# Side-chain replacements in a nanobody modelled against a PilZ domain protein

The target was a PilZ domain-containing protein from Nitrospirota.

Target sequence: MDQAVTTTDRSPCPRNDRLDTMSAEKERKVRKARRVELRCTLRFSSGEIEGDATVTNISTSGCRAESDINMAEGLDVQVILQLPNQSLPVNVERASVRWVSGNAFGLSFNLFFPSERARLHTFLGHIK

Starting nanobody (VHH): QVQLVESGGGLVQAGGSLRLSCAVSGRTPFNSFFGWFRQAPGKEREFVATIDRVFGNTLYADSVKGRFTISRDTAKNMVFLQMNSLKIEDTALYYCAVLQNPAGRNVYAPENYDYWGQGTQVTVSS

Predicted structure:
Amino acid sequence: MDQAVTTTDRSPCPRNDRLDTMSAEKERKVRKARRVELRCTLRFSSGEIEGDATVTNISTSGCRAESDINMAEGLDVQVILQLPNQSLPVNVERASVRWVSGNAFGLSFNLFFPSERARLHTFLGHIK
Amino acid sequence: QVQLVESGGGLVQAGGSLRLSCAVSGRTPFNSFFGWFRQAPGKEREFVATIDRVFGNTLYADSVKGRFTISRDTAKNMVFLQMNSLKIEDTALYYCAVLQNPAGRNVYAPENYDYWGQGTQVTVSS
Repeated sequence: MDQAVTTTDRSPCPRNDRLDTMSAEKERKVRKARRVELRCTLRFSSGEIEGDATVTNISTSGCRAESDINMAEGLDVQVILQLPNQSLPVNVERASVRWVSGNAFGLSFNLFFPSERARLHTFLGHIK
Repeated sequence: QVQLVESGGGLVQAGGSLRLSCAVSGRTPFNSFFGWFRQAPGKEREFVATIDRVFGNTLYADSVKGRFTISRDTAKNMVFLQMNSLKIEDTALYYCAVLQNPAGRNVYAPENYDYWGQGTQVTVSS
């Protein structure tokens, strides 16, 4: 599950004043984790090892990618994204491998300068 | 620590060509840019071209687009600037520079580059 959808809080009785807060927070989380289908090149580095991957979907908080390099759950990497029709790559200072399935893996973007995150956000908004 | 040594400058007639080289020694981080800048007498240092270490994307100043080409030889850790159709206005001291870990910093701005070579003089005569 690429999105960390937290608890589903079914509206219990009318006395549960926190339901609206939980619903709003889940709605905000879903919007923040909005994934866009996109193929682009990603380079990653864990210090001594550099590799290529193909992004298959992405949000401002993470991506799904495929690589011939065997990734390990829990591995932290620096990431550079080559977005289509952009002359400057987007830098993610630290991402973590959250899951691995065959050649595919999921990354969470853990350390992301706000200006770089904004560049990605703006780009993804143009894709719909 | 990174060291940069430019070479290939000289005197050339307008319309001619010249190829600058920059030998890069030392480690550069994964997310580095290699740039060429120039400074004519009495002027501020200005951006010419840059290439990223990883993807090889290039950016050029408008004044040199179509005439200059930046490139890398990764195996030799060299950066090149091929300059064609040279104009008198291209006369300047040309610098090679490295921007490490851009973090959203402007790659066109010389103040963001961390290491610089000594420069190589290019003089274009009529």

The site spanned strand residues of the target, including Arg43, Glu50, Ile80 and Gln82, the loop residues Ser87, Leu88 and Pro89, and Phe113 beside a helix. Residues are numbered sequentially along each chain, not by an antibody scheme.

All complexes were modelled, and every binding outcome was a prediction drawn from those models. Each mutant was built on, and compared with, the best design so far, termed the incumbent.

## 1. F30S+N57E

Binder Phe30, in CDR1, lay against target Arg43, Phe44, Ser45, Glu50, Gln78 and Ile80, while Asn57, in CDR2, hydrogen-bonded to target Gln82 and touched Ser87. The mutant was a far poorer predicted binder, with no reliable placement on the target. Loss of the ring or of the amide could have been responsible.

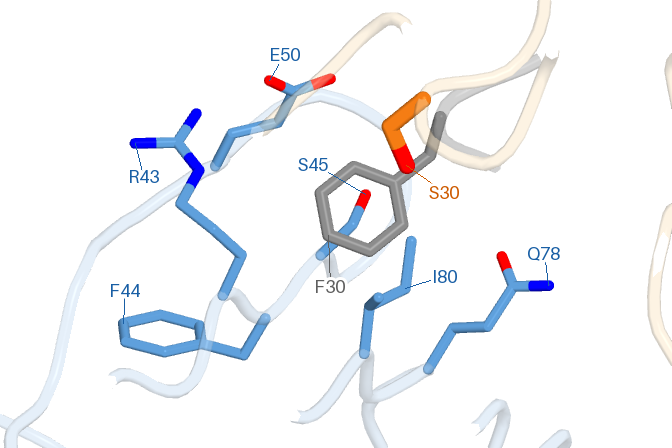
F30S is overlaid on the earlier pose near target Arg43, Phe44 and Ile80, with the old side chain gray, the new one orange and target residues blue. These views use one predicted model apiece and draw its polar contacts as dashes; the text follows the consensus of the predictions, so the two can differ.

## 2. F55K

Binder Phe55, in CDR2, rested on target Thr41, Arg43, Ile80, Gln82 and Pro89. Predicted affinity fell sharply, and the binding mode became uncertain. Lysine probably lacked the flat, nonpolar face suited to Ile80 and Pro89, and it brought positive charge toward Arg43.

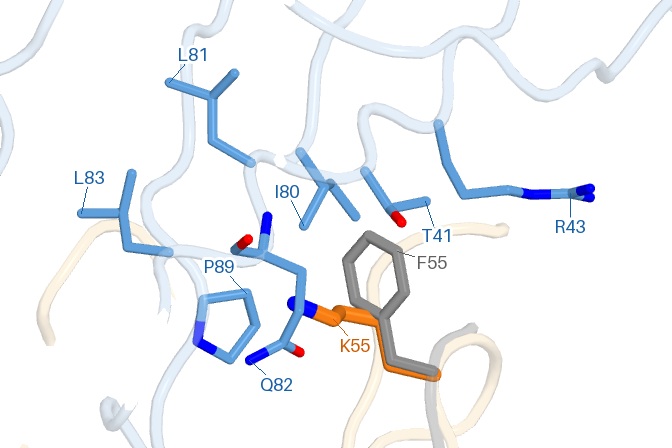
F55K is overlaid on the earlier pose among target Thr41, Arg43, Ile80 and Pro89.

## 3. G104Y+V107L

In the binder's CDR3, Gly104 grazed target Ser115 and Glu116, and Val107 contacted target Leu88. This pair was a much poorer predicted binder and had no well-defined pose. Either larger side chain may have crowded the interface, or the loop may have needed glycine's flexibility.

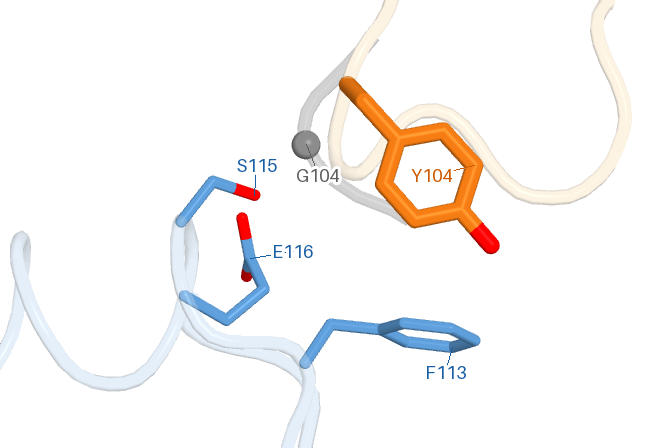
G104Y is shown with target Phe113, Ser115 and Glu116.

## 4. F55R+P102L

Binder Phe55 covered the target patch around Ile80 and Pro89, whereas Pro102, in CDR3, only brushed target Asn91. Predicted affinity dropped steeply, leaving no dependable model of the complex. Arginine plausibly shared lysine's drawbacks, although removing the proline could also have unsettled CDR3.

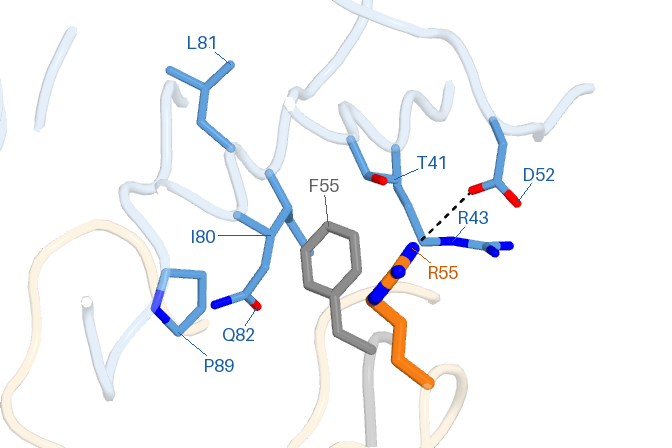
F55R is shown with target Thr41, Arg43, Ile80, Gln82 and Pro89.

## 5. F55W

Tryptophan replaced the binder's phenyl ring, which sat between target Thr41, Arg43, Ile80, Gln82 and Pro89. The result was a far poorer predicted binder that could not be placed with confidence. Aromatic character alone appeared insufficient, perhaps because the indole was too large.

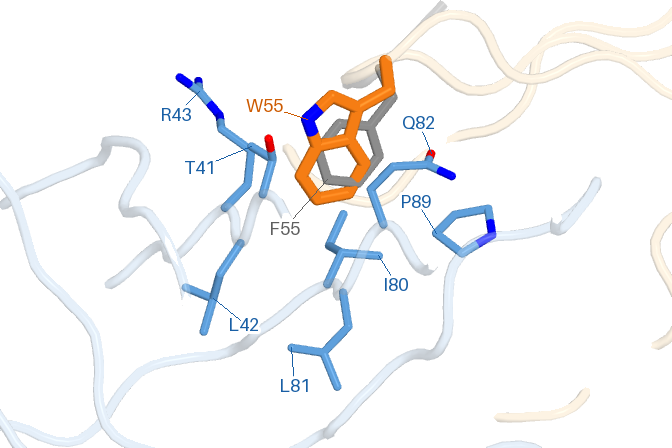
F55W is shown with target Thr41, Arg43, Ile80, Gln82 and Pro89.

## 6. F30L+N112S

Binder Phe30 lay across the target strands bearing Arg43 and Ile80, and Asn112, in CDR3, made no persistent target contact. Predicted affinity rose, and the mutant became the incumbent.

Leu30 kept all of phenylalanine's partners, while Ser112 remained out of steady contact. The pose shifted, and binder Asn31 reached target Asn91. An aliphatic side chain may have fitted the strands better, but the two replacements were not tested separately.

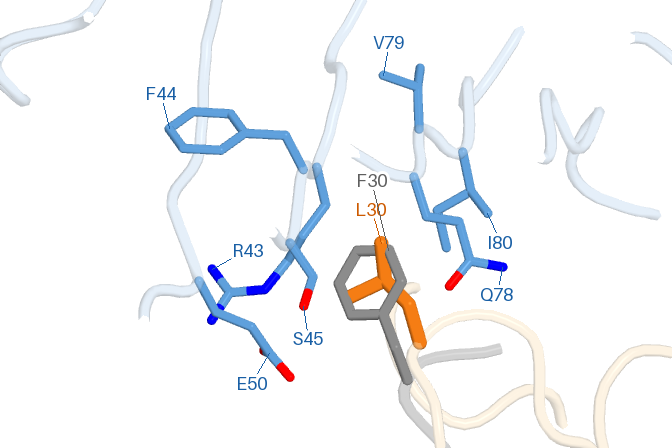
F30L is shown with target Arg43, Phe44, Ser45, Gln78 and Ile80.

## 7. F55H

In the shifted pose, binder Phe55 touched target Thr41, Ile80, Leu81, Gln82 and Pro89. With histidine, predicted affinity fell greatly and no convincing pose emerged. The smaller, more polar ring was presumably a weak match for this partly hydrophobic surface.

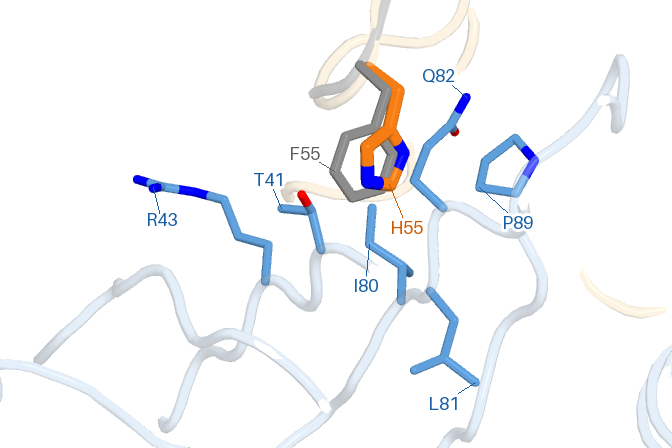
F55H is overlaid on the earlier pose near target Ile80, Leu81, Gln82 and Pro89.

## 8. F55D

Aspartate took the place of the same binder ring, which met target Ile80, Leu81 and Pro89. This mutant was a far poorer predicted binder with an unresolved orientation. Since both charges and two other rings had fared badly, the patch seemed to select for phenylalanine's size and nonpolar character together.

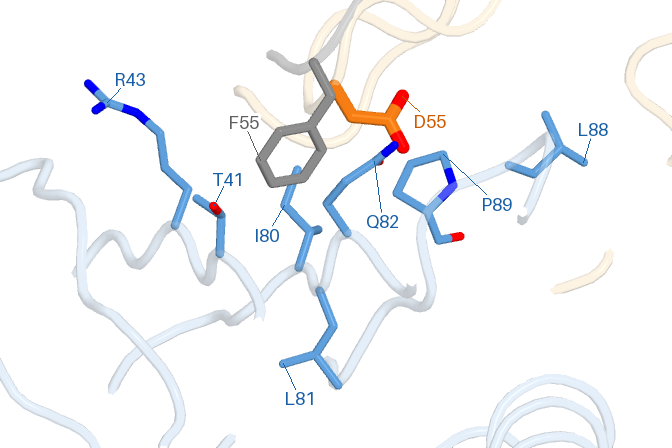
F55D is overlaid on the earlier pose near target Arg43, Ile80, Leu81 and Pro89.

## 9. D52N

Binder Asp52, in CDR2, contacted target Pro89. Predicted affinity fell when it became asparagine. The Pro89 contact survived, and binder Phe55 regained target Arg43, so the contacts did not explain the decline.

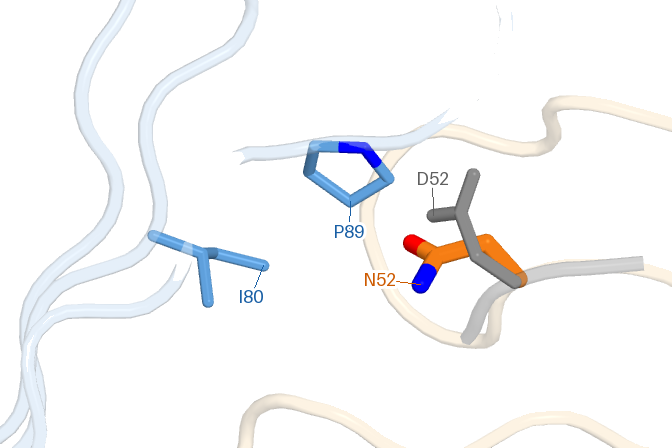
D52N is shown with target Ile80 and Pro89.

## 10. F33W

Binder Phe33, in CDR1, leaned on target Leu88. The mutant was a better predicted binder and was carried forward.

Trp33 reached both Leu88 and Pro89, suggesting that the broader ring covered this hydrophobic loop more fully. Binder Asn31 gave up target Ile80 and hydrogen-bonded to Gln78, binder Ala103 gained target Glu116, and binder Leu59 lost target Leu88. Binder Arg53 also came close to the like-charged target Arg43.

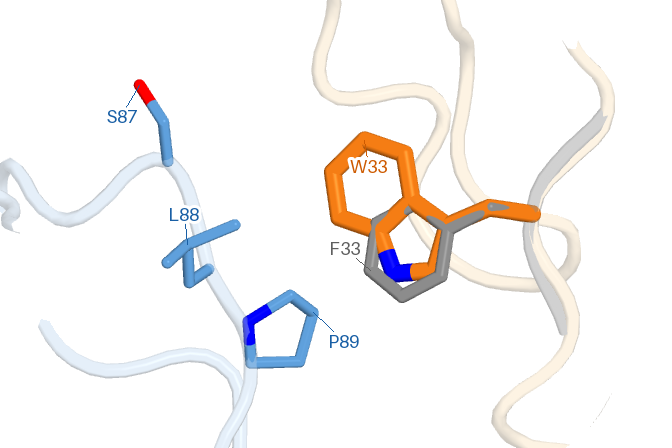
F33W is shown with target Ser87, Leu88 and Pro89, with the old binder overlaid on the new pose.

## 11. W33E

The incumbent's Trp33 spanned target Leu88 and Pro89. Glutamate made it a far poorer predicted binder, without a trustworthy pose. A carboxylate would offer these nonpolar residues little and would be costly to shield from water.

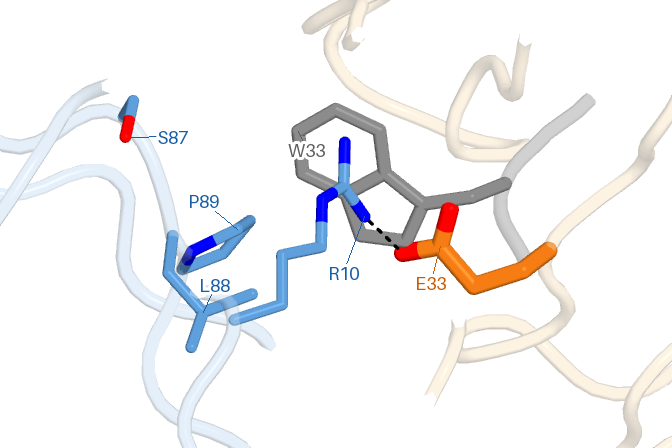
W33E is shown with target Arg10, Ser87, Leu88 and Pro89.

## 12. N57G

Binder Asn57 hydrogen-bonded to target Gln82 and lay beside Ser87. Removing its side chain caused a large fall in predicted affinity, and the model no longer settled on a pose. The lost hydrogen bond was a likely cause, although glycine may also have loosened CDR2.

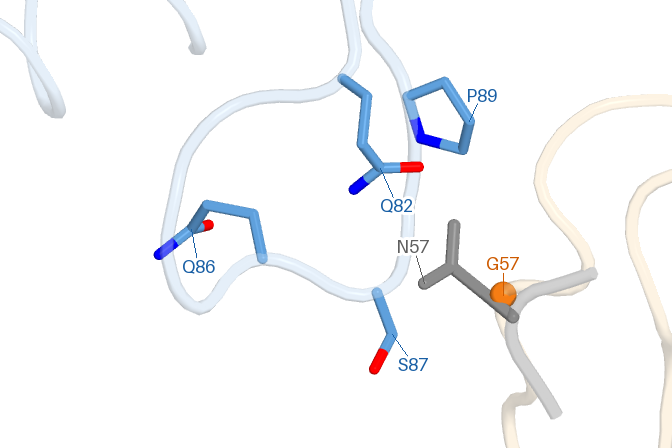
N57G is shown with target Gln82, Gln86, Ser87 and Pro89.

## 13. L30H

Binder Leu30 contacted target Arg43, Phe44, Ser45, Glu50, Gln78 and Ile80. Predicted affinity was much lower with histidine.

His30 hydrogen-bonded to Ser45 but otherwise retained only Ile80, and binder Asn31 exchanged target Gln78 and Asn91 for Ile80. The new polar bond apparently could not compensate for the loss of broad nonpolar packing.

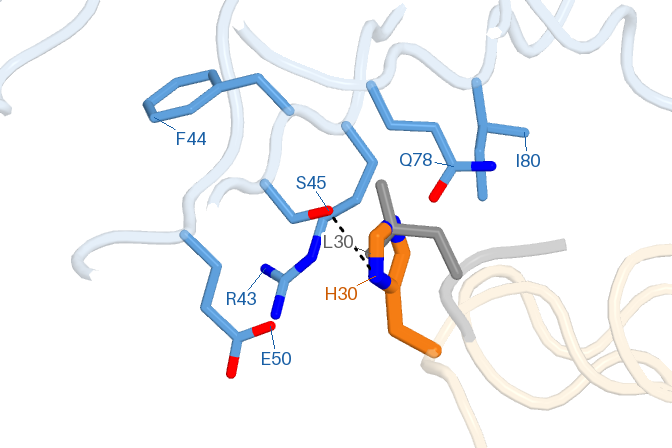
L30H is shown with target Arg43, Ser45, Gln78 and Ile80.

## 14. L30M

Methionine replaced binder Leu30 on the same target strands, between Arg43 and Ile80. This mutant was a better predicted binder and became the incumbent.

Met30 gained target Val79 and lost Glu50, keeping leucine's other partners. Binder Asn31 lost its contacts with target Gln78 and Asn91, which were thus apparently dispensable. The flexible, unbranched side chain probably followed the strand surface more closely.

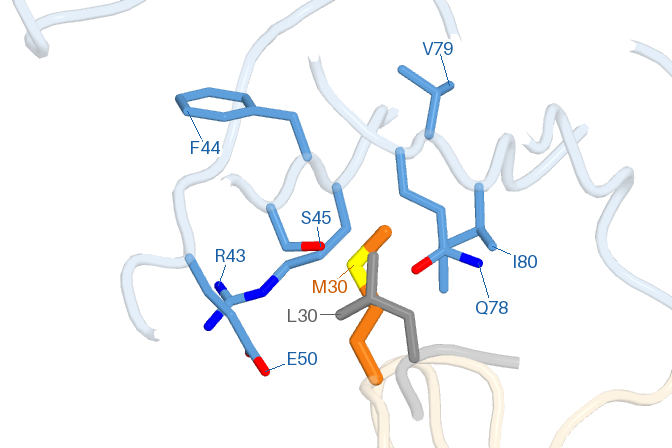
L30M is shown with target Arg43, Phe44, Gln78, Val79 and Ile80.

## 15. R27H+A103W

Binder Arg27, in CDR1, skimmed target Glu48, and Ala103, in CDR3, nestled against target Asn91, Phe113 and Glu116. Together the replacements gave a poorer predicted binder.

His27 had no lasting target contact, and Trp103 touched target Glu93 instead of alanine's partners. The indole may have been too bulky for that niche, though losing the positive charge near Glu48 could also have contributed.

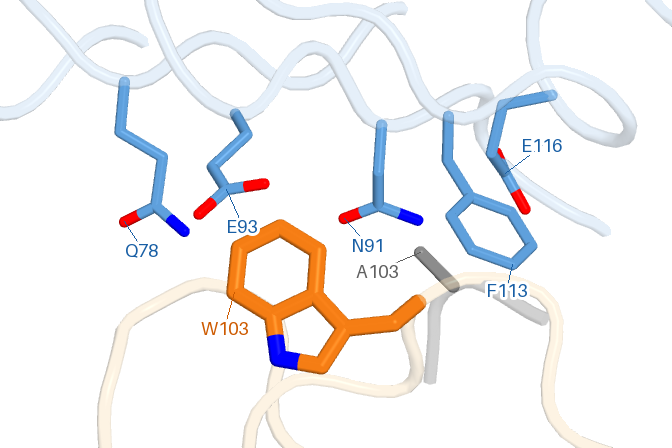
A103W is shown with target Asn91, Glu93, Phe113 and Glu116.

## 16. W33M+N57T

Binder Trp33 covered target Leu88 and Pro89, while binder Asn57 engaged target Gln82 and Ser87. Predicted affinity fell markedly.

Met33 kept only Leu88 and Thr57 only Ser87, although binder Asp52 regained target Pro89. Both reduced loop coverage and the missing Gln82 hydrogen bond were plausible causes, and their shares could not be separated.

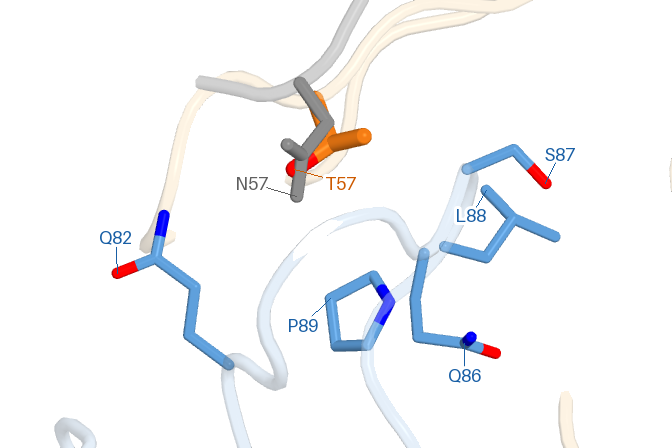
N57T is shown with target Gln82, Ser87, Leu88 and Pro89.

## 17. R53Y

Binder Arg53, in CDR2, formed a salt bridge with target Glu50 while lying near target Arg43. The tyrosine mutant was a far poorer predicted binder. Tyr53 made no stable target contact, suggesting that the salt bridge had outweighed any repulsion from Arg43.

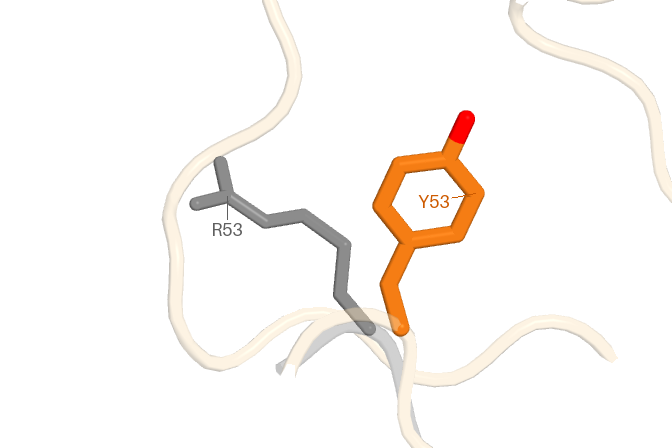
R53Y is shown with the old binder overlaid on the new pose and no target residue near enough to be drawn.

## Final design and preferences of the target

The best design was mutant 14, which carried F30M, F33W and N112S relative to the start. It was a far better predicted binder than the starting nanobody, and its interface was modelled with confidence.

Final sequence: QVQLVESGGGLVQAGGSLRLSCAVSGRTPMNSWFGWFRQAPGKEREFVATIDRVFGNTLYADSVKGRFTISRDTAKNMVFLQMNSLKIEDTALYYCAVLQNPAGRNVYAPESYDYWGQGTQVTVSS

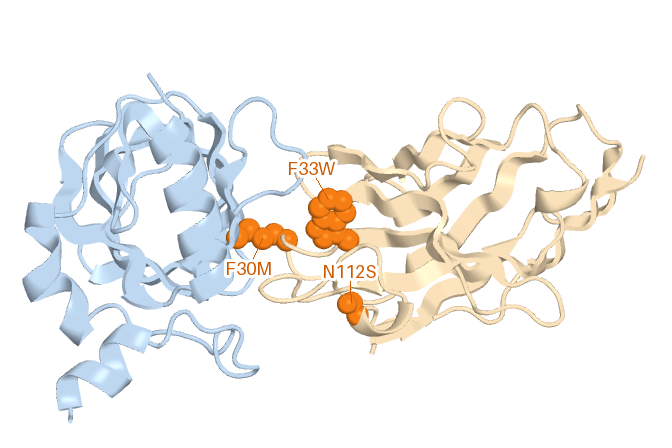
The final complex is shown with the target pale blue, the binder pale orange and the side chains that differ from the start as orange spheres.

The predictions favored nonpolar side chains of specific shapes at three binder positions. These were flexible methionine at 30 across the target strands, tryptophan at 33 over target Leu88 and Pro89, and phenylalanine at 55 against target Ile80 and Pro89. They also favored two polar anchors, binder Arg53 paired with target Glu50 and binder Asn57 hydrogen-bonded to target Gln82, and the retention of binder Asp52.

Binder Val54 contacted target Arg43 and Ile80 but was never varied, and Ser112 had no demonstrated role. The predictions argued against polar or charged side chains at binder positions 30, 33 and 55, against enlarging the ring at 55 and, on the weaker evidence of paired replacements, against adding bulk to CDR3 near target Phe113 and Glu116.